Designing an antibody Fv against a Pseudovibrio DUF2780 protein

The binder covers a mostly helical surface on a DUF2780 domain-containing protein from Pseudovibrio. VH lies over a helix near the target's N-terminus, while VL faces a highly charged stretch further along the chain and the C-terminal tail. All structures and binding effects described here are computed, and none has been measured.

Target sequence, possibly one domain of the protein: MHYLIDRLTCKMDISQEQAEAAVGALLSYIAKQLNAAEMQRIFDRFPRAKDLVSQAESHETSGLLGGLASPMSSPEPLLAALSEMTSKGLSIEEIQEVARETVDFARERVGDHSVEELLEKVPGLRQII

Starting design: VH: EVKLEESGGGLVQPGGSMKLSCATSGFTLSKAYMDWVRQSPEKGLEWVAEIDPFTEDVATYYAESVKGRFTISRDDSKRRVYLQMNTLRAEDTGIYYCTGIINGYAAFAYWGQGTLVTVSA VL: DVVMTQTPLSLPVSLGNQASISCRSSQSLQRGNAKSRLHWYLQKPGQSPKLLIYKVSKRFSGVPDRFSGSGSGTDFTLKISRVEAEDLGVYFCSQNEYRPYTFGSGTKLEIK

Numbering runs sequentially along each chain rather than following an antibody scheme. Binder residues are marked VH or VL, and unmarked residues belong to the target. Each round modifies the current lead, initially the starting design.

1. Is the VH Phe54→Ala variant predicted to bind worse than the current lead? Yes, it is worse, and is set aside. In CDR-H2, the phenylalanine lies against Asp6, Arg7 and Cys10, and its backbone hydrogen-bonds to Arg109. The variant cannot be placed reliably on the target, probably because a methyl group covers too little of this helix.

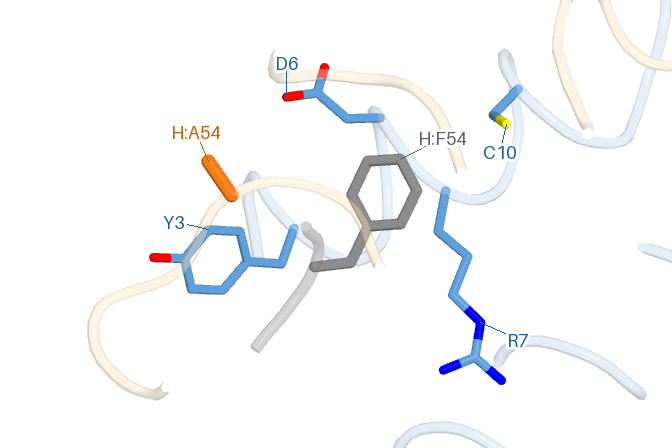
VH Phe54→Ala laid onto the earlier design's pose by Tyr3, Asp6, Arg7 and Cys10, with the old side chain gray, the new one orange and target residues blue. Here and below, any dashes link polar atoms that lie close in one sampled model; the discussion ignores those that don't recur across predictions.

2. Is the variant with VH Ile101→Leu, VH Asn103→Ala and VL Lys35→Arg a stronger binder in the model? No, it is equivalent, and the current lead stays. Both CDR-H3 positions only graze the region around Cys10, before and after. In CDR-L1, arginine keeps the lysine's packing against Glu93 and adds a salt bridge, but the set brings no net benefit.

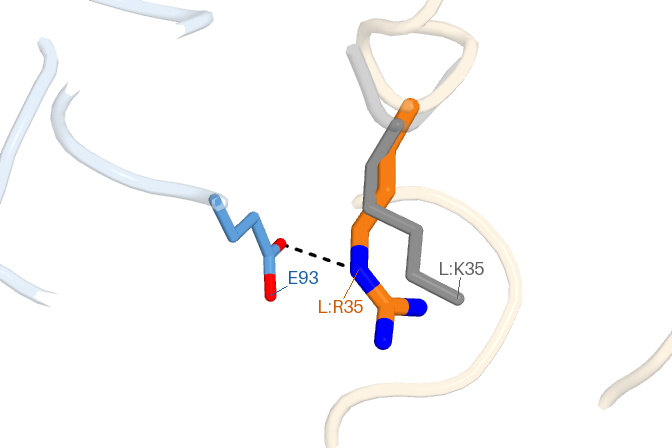
VL Lys35→Arg beside Glu93.

3. Would ordering VH Ile102→Leu be expected to give me a better binder? No, an equivalent one, so it is not kept. Either side chain just brushes Cys10, as seems reasonable for greasy isomers at the edge of an interface. Elsewhere, VL Lys55 gains a salt bridge to Glu97, while VL Asn33 loses its hydrogen bond to the Gln127 backbone.

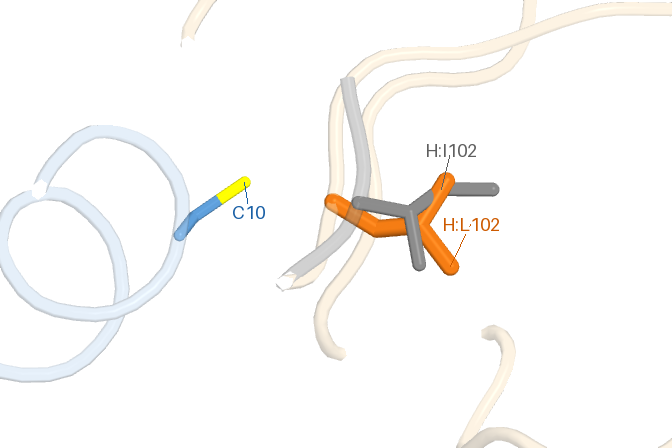
VH Ile102→Leu beside Cys10.

4. Does the model make VH Gly104→Leu worse at binding than the current lead? Yes, far worse, and it is dropped. This CDR-H3 glycine forms a backbone-to-backbone hydrogen bond with Cys10, and with leucine no dependable binding arrangement emerges. Such a close approach probably needs glycine's small size or its unusual backbone freedom.

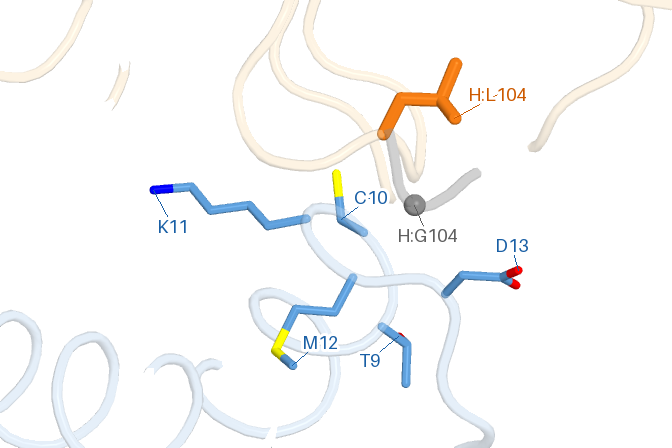
VH Gly104→Leu beside target residues Thr9 through Asp13.

5. Do VH Tyr33→Asn, VL Lys35→Phe and VL Lys55→Arg make a stronger predicted binder? No, a much weaker one, which is discarded. In the current lead, the CDR-H1 tyrosine rests on Cys10 and Lys11, VL Lys35 meets Glu93, and VL Lys55 in CDR-L2 skims Lys11. The variant's placement is uncertain. Lost packing or a lost charge near Glu93 could matter, but no single swap can be blamed.

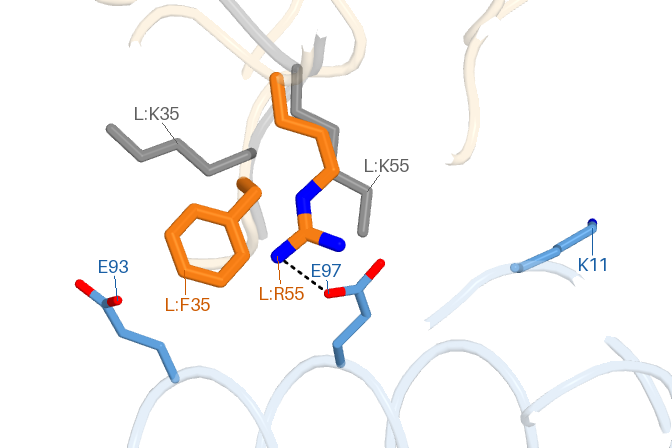
VL Lys35→Phe and VL Lys55→Arg with Lys11, Glu93 and Glu97.

6. Would ordering VL Asn33→Ser give me a better binder, going by the prediction? No, an equivalent one, and the current lead stands. The CDR-L1 asparagine sits against Gln96 and hydrogen-bonds to the Gln127 backbone. Serine keeps the Gln96 contact and links backbone to backbone with Ile129 instead. Nearby, VL Ala34 gains packing against Arg100 and VL Arg31 loses its salt bridges to Glu97 and Glu101, so gains and losses may cancel.

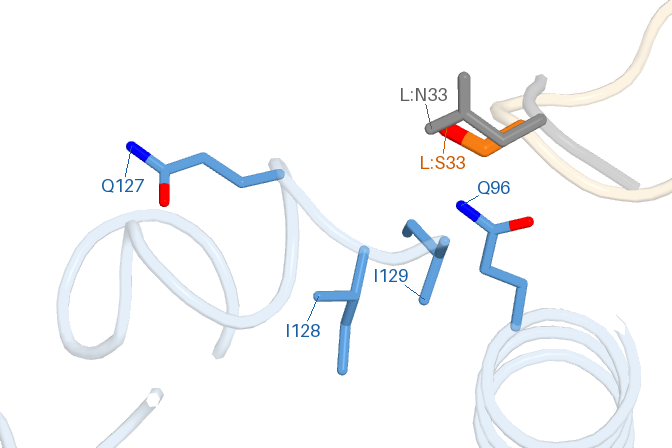
VL Asn33→Ser with Gln96, Gln127, Ile128 and Ile129.

7. Is VH Ile102→Pro computed to bind worse than the current lead? Yes, far worse, so it goes no further. The isoleucine hardly reaches Cys10, yet the proline variant has no trustworthy fit. Since leucine is tolerated here, the likely cause is proline's constrained backbone, which could distort CDR-H3 close to VH Gly104.

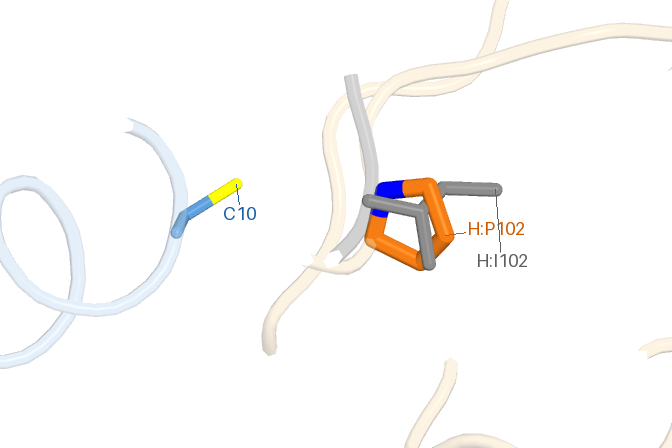
VH Ile102→Pro beside Cys10.

8. Is the variant with VH Gly104→Leu, VL Lys35→Pro and VL Arg37→Leu predicted to be stronger? No, it is weaker, and none of these swaps is kept. They replace the glycine bonded to Cys10, the lysine against Glu93 and the CDR-L1 arginine paired with Glu97 and Glu101. The model cannot settle on a complex. The glycine swap is damaging alone, so this round says little about the VL positions.

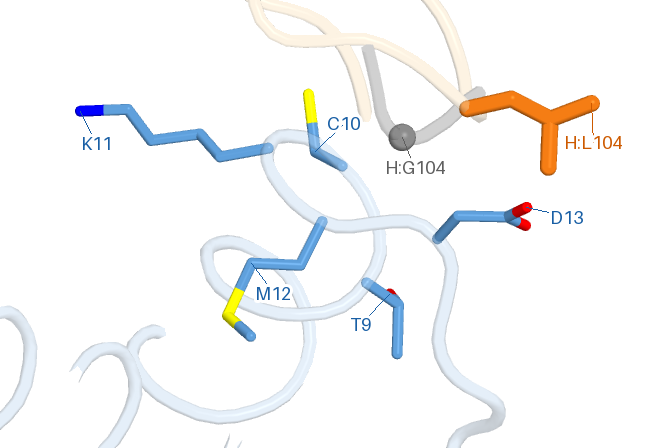
VH Gly104→Leu with Thr9, Cys10, Lys11, Met12 and Asp13.

9. Would ordering VH Tyr33→Leu give me a better predicted binder? No, an equivalent one, so tyrosine stays. Leucine only brushes Cys10 and Lys11, where the ring makes firm contact, but VH Ile101 now presses against Lys11. That neighbor may make up for the smaller side chain, and an aromatic ring appears not to be essential.

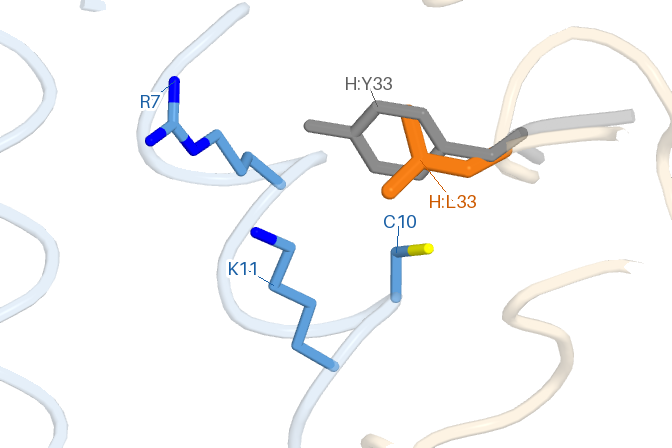
VH Tyr33→Leu with Arg7, Cys10 and Lys11.

10. Is VL Asn33→Glu modelled as worse at binding than the current lead? No, it is better, and becomes the current lead. Glutamate keeps the packing against Gln96 and hydrogen-bonds to it through its own backbone, replacing the link to Gln127. VL Lys55 gains a salt bridge to Glu97, while VL Arg31 loses those to Glu97 and Glu101, and VL Lys58 loses its pairing with Glu93. An acid may help balance this very basic loop, though the mixed contacts leave the reason uncertain.

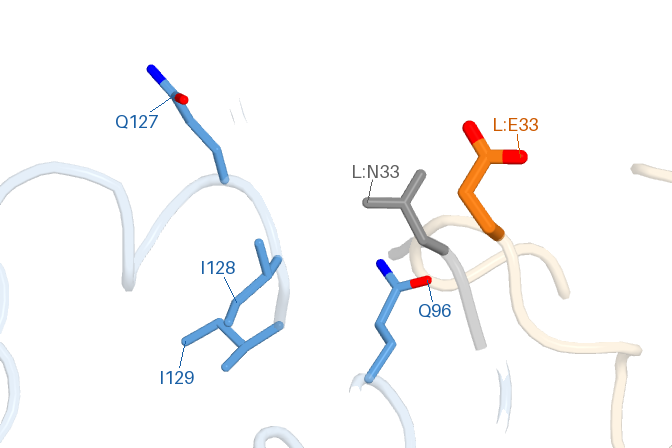
VL Asn33→Glu with Gln96, Gln127, Ile128 and Ile129.

11. Is VH Tyr105→Lys expected to be a stronger binder than the current lead? Yes, stronger, and it is carried forward alongside VL Glu33. Both side chains at this CDR-H3 position only skirt Cys10 and Lys11, and VL Arg37 loses its salt bridge to Glu97. The contacts do not explain the gain.

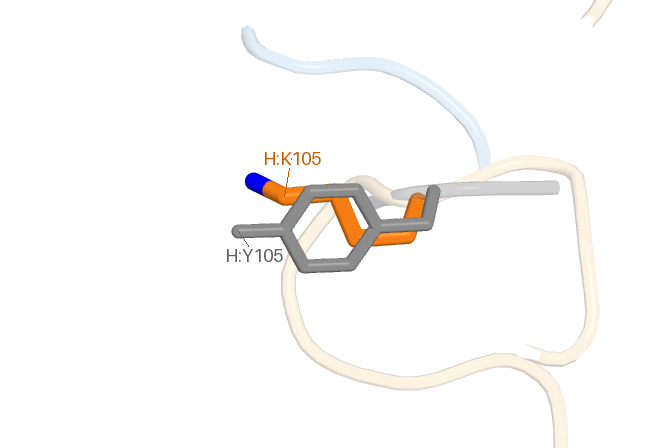
VH Tyr105→Lys, with no target residue close enough to be drawn.

12. Would ordering VH Pro53→His, VL Ala34→Asn and VL Arg37→Tyr give me a better binder in the model? No, a far worse one, and the current lead is unchanged. VH position 53 still grazes Tyr3, and VL position 34 still rests against Gln96. The new tyrosine packs against Arg100, removing the arginine's like-charge encounters with Lys11 and Arg100 but also its salt bridge to Glu101. That loss is a plausible cause, although the other swaps could alter loop shape.

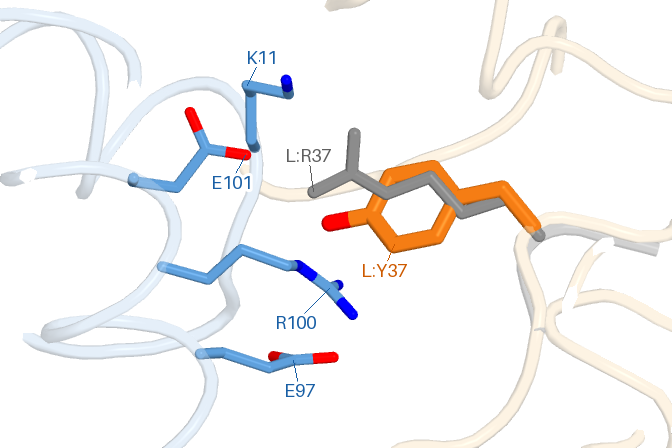
VL Arg37→Tyr with Lys11, Glu97, Arg100 and Glu101.

13. Is the variant with VH Met34→Ile, VH Thr55→Tyr and VL Lys35→Ile predicted to bind worse? No, it is better, and all three swaps enter the current lead. VH position 34 makes no lasting target contact either way. In CDR-H2, where threonine barely reaches Tyr3, the longer tyrosine hydrogen-bonds to Glu108 and lies against Arg109, using both its hydroxyl and its ring, it seems. VL Ile35 retains the Glu93 packing and adds a hydrogen bond from its backbone to Arg100. VL Glu33 also engages Ile128, and VL Ala34 meets Arg100. The credit belongs to the set, since none is tried alone.

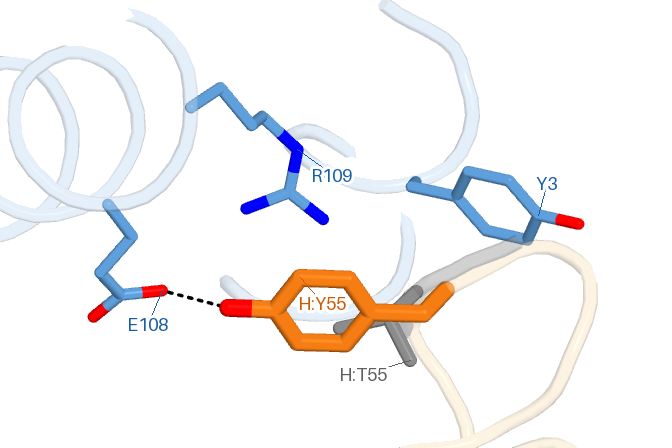
VH Thr55→Tyr with Tyr3, Glu108 and Arg109.

14. Is VH Phe54→Lys a stronger binder by the prediction? No, it is much weaker, and is left behind. The ring now spans Tyr3, Asp6, Arg7 and Cys10, whereas the lysine variant finds no convincing position. A flexible, charged chain probably replaces that broad face poorly, and Arg7 may repel it.

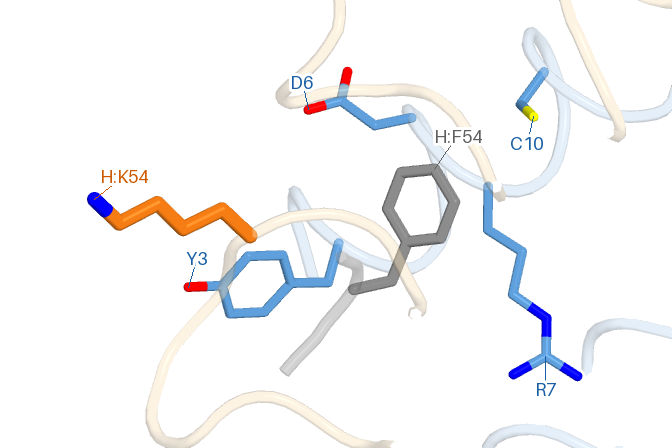
VH Phe54→Lys laid onto the earlier design's pose by Tyr3, Asp6, Arg7 and Cys10.

15. Would ordering VH Tyr33→Trp be expected to give me a better binder? No, a far worse one, so tyrosine remains. With tryptophan, the packing against Cys10 and Lys11 gives way to an unreliable model of the complex. Given that leucine is tolerated, the double ring is probably too bulky for this space.

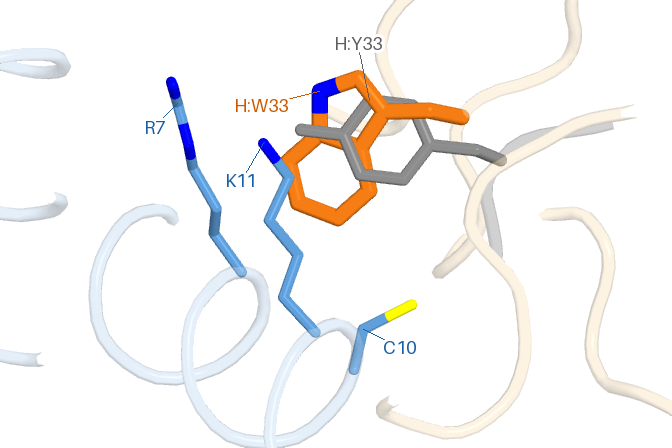
VH Tyr33→Trp with Arg7, Cys10 and Lys11.

16. Do VH Tyr33→Gly, VH Phe54→Met and VL Ile35→Phe make predicted binding worse? Yes, far worse, and they are dropped. Both aromatic rings bordering Cys10 are removed, and a bulkier side chain replaces the isoleucine against Glu93. No clear binding mode results. Stripping the packing around Cys10 is a likely cause, but the effects cannot be separated.

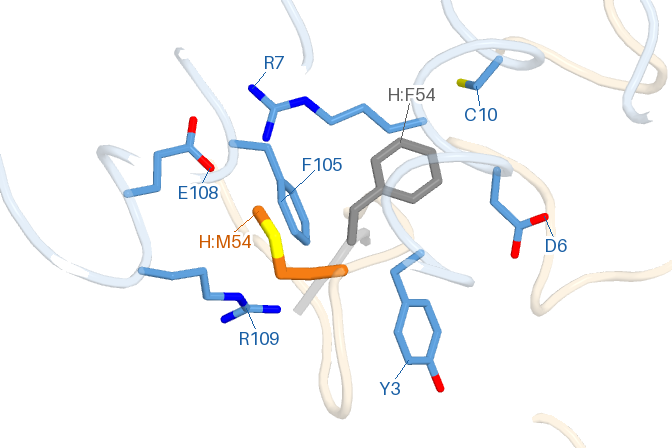
VH Phe54→Met with Tyr3, Asp6, Arg7, Cys10, Phe105, Glu108 and Arg109.

17. Is VL Arg31→Ser a stronger binder in the model? No, it is weaker, and arginine stays. This CDR-L1 arginine packs against Arg100 and forms a salt bridge with Asp104, despite the nearby positive charges of Arg100 and Arg107. Serine keeps only the packing, while VL Glu33 shifts from Ile128 to Ile129 and VH Glu56 leaves Tyr3. The salt bridge appears to be worth the repulsion.

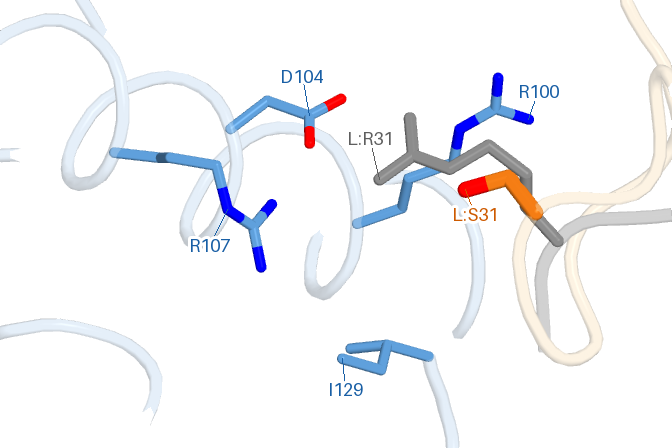
VL Arg31→Ser with Arg100, Asp104, Arg107 and Ile129.

The best design is the one from round 13, carrying VH Met34→Ile, VH Thr55→Tyr, VH Tyr105→Lys, VL Asn33→Glu and VL Lys35→Ile. It is predicted to bind far better than the starting design, and its interface is modelled with confidence.

Final design: VH: EVKLEESGGGLVQPGGSMKLSCATSGFTLSKAYIDWVRQSPEKGLEWVAEIDPFYEDVATYYAESVKGRFTISRDDSKRRVYLQMNTLRAEDTGIYYCTGIINGKAAFAYWGQGTLVTVSA VL: DVVMTQTPLSLPVSLGNQASISCRSSQSLQRGEAISRLHWYLQKPGQSPKLLIYKVSKRFSGVPDRFSGSGSGTDFTLKISRVEAEDLGVYFCSQNEYRPYTFGSGTKLEIK

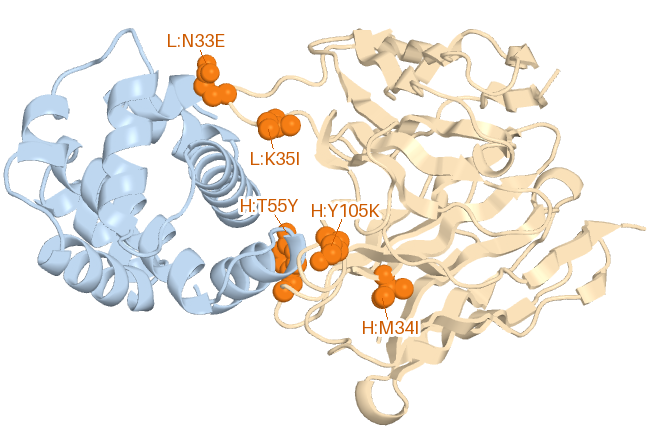
The whole final complex, with the target pale blue, the binder pale orange and side chains that differ from the start as orange spheres.

On the VH side, the predictions favor a close fit around Cys10. That means phenylalanine at position 54 across the helix, tyrosine or leucine at 33, and glycine at 104, whose backbone finally bonds with Thr9, Cys10 and Asp13. VH Lys31 pairs with Asp6 throughout, though it is never varied. Lysine is favored at VH 105 for unclear reasons, and tyrosine at VH 55, reaching Glu108 and Arg109, has support as part of a set.

On the VL side, they favor glutamate at 33 against Gln96 and Ile128, and arginine at 31 facing Asp104. The best design also meets the target's glutamates with basic side chains: VL Arg37 at Glu101, VL Lys55 at Glu93 and Glu97, and VL Lys58 at Glu93. Their individual value is untested, as is that of VL Ile35.

The predictions argue against alanine or lysine at VH 54, tryptophan at VH 33, leucine at VH 104, proline at VH 102 and serine at VL 31.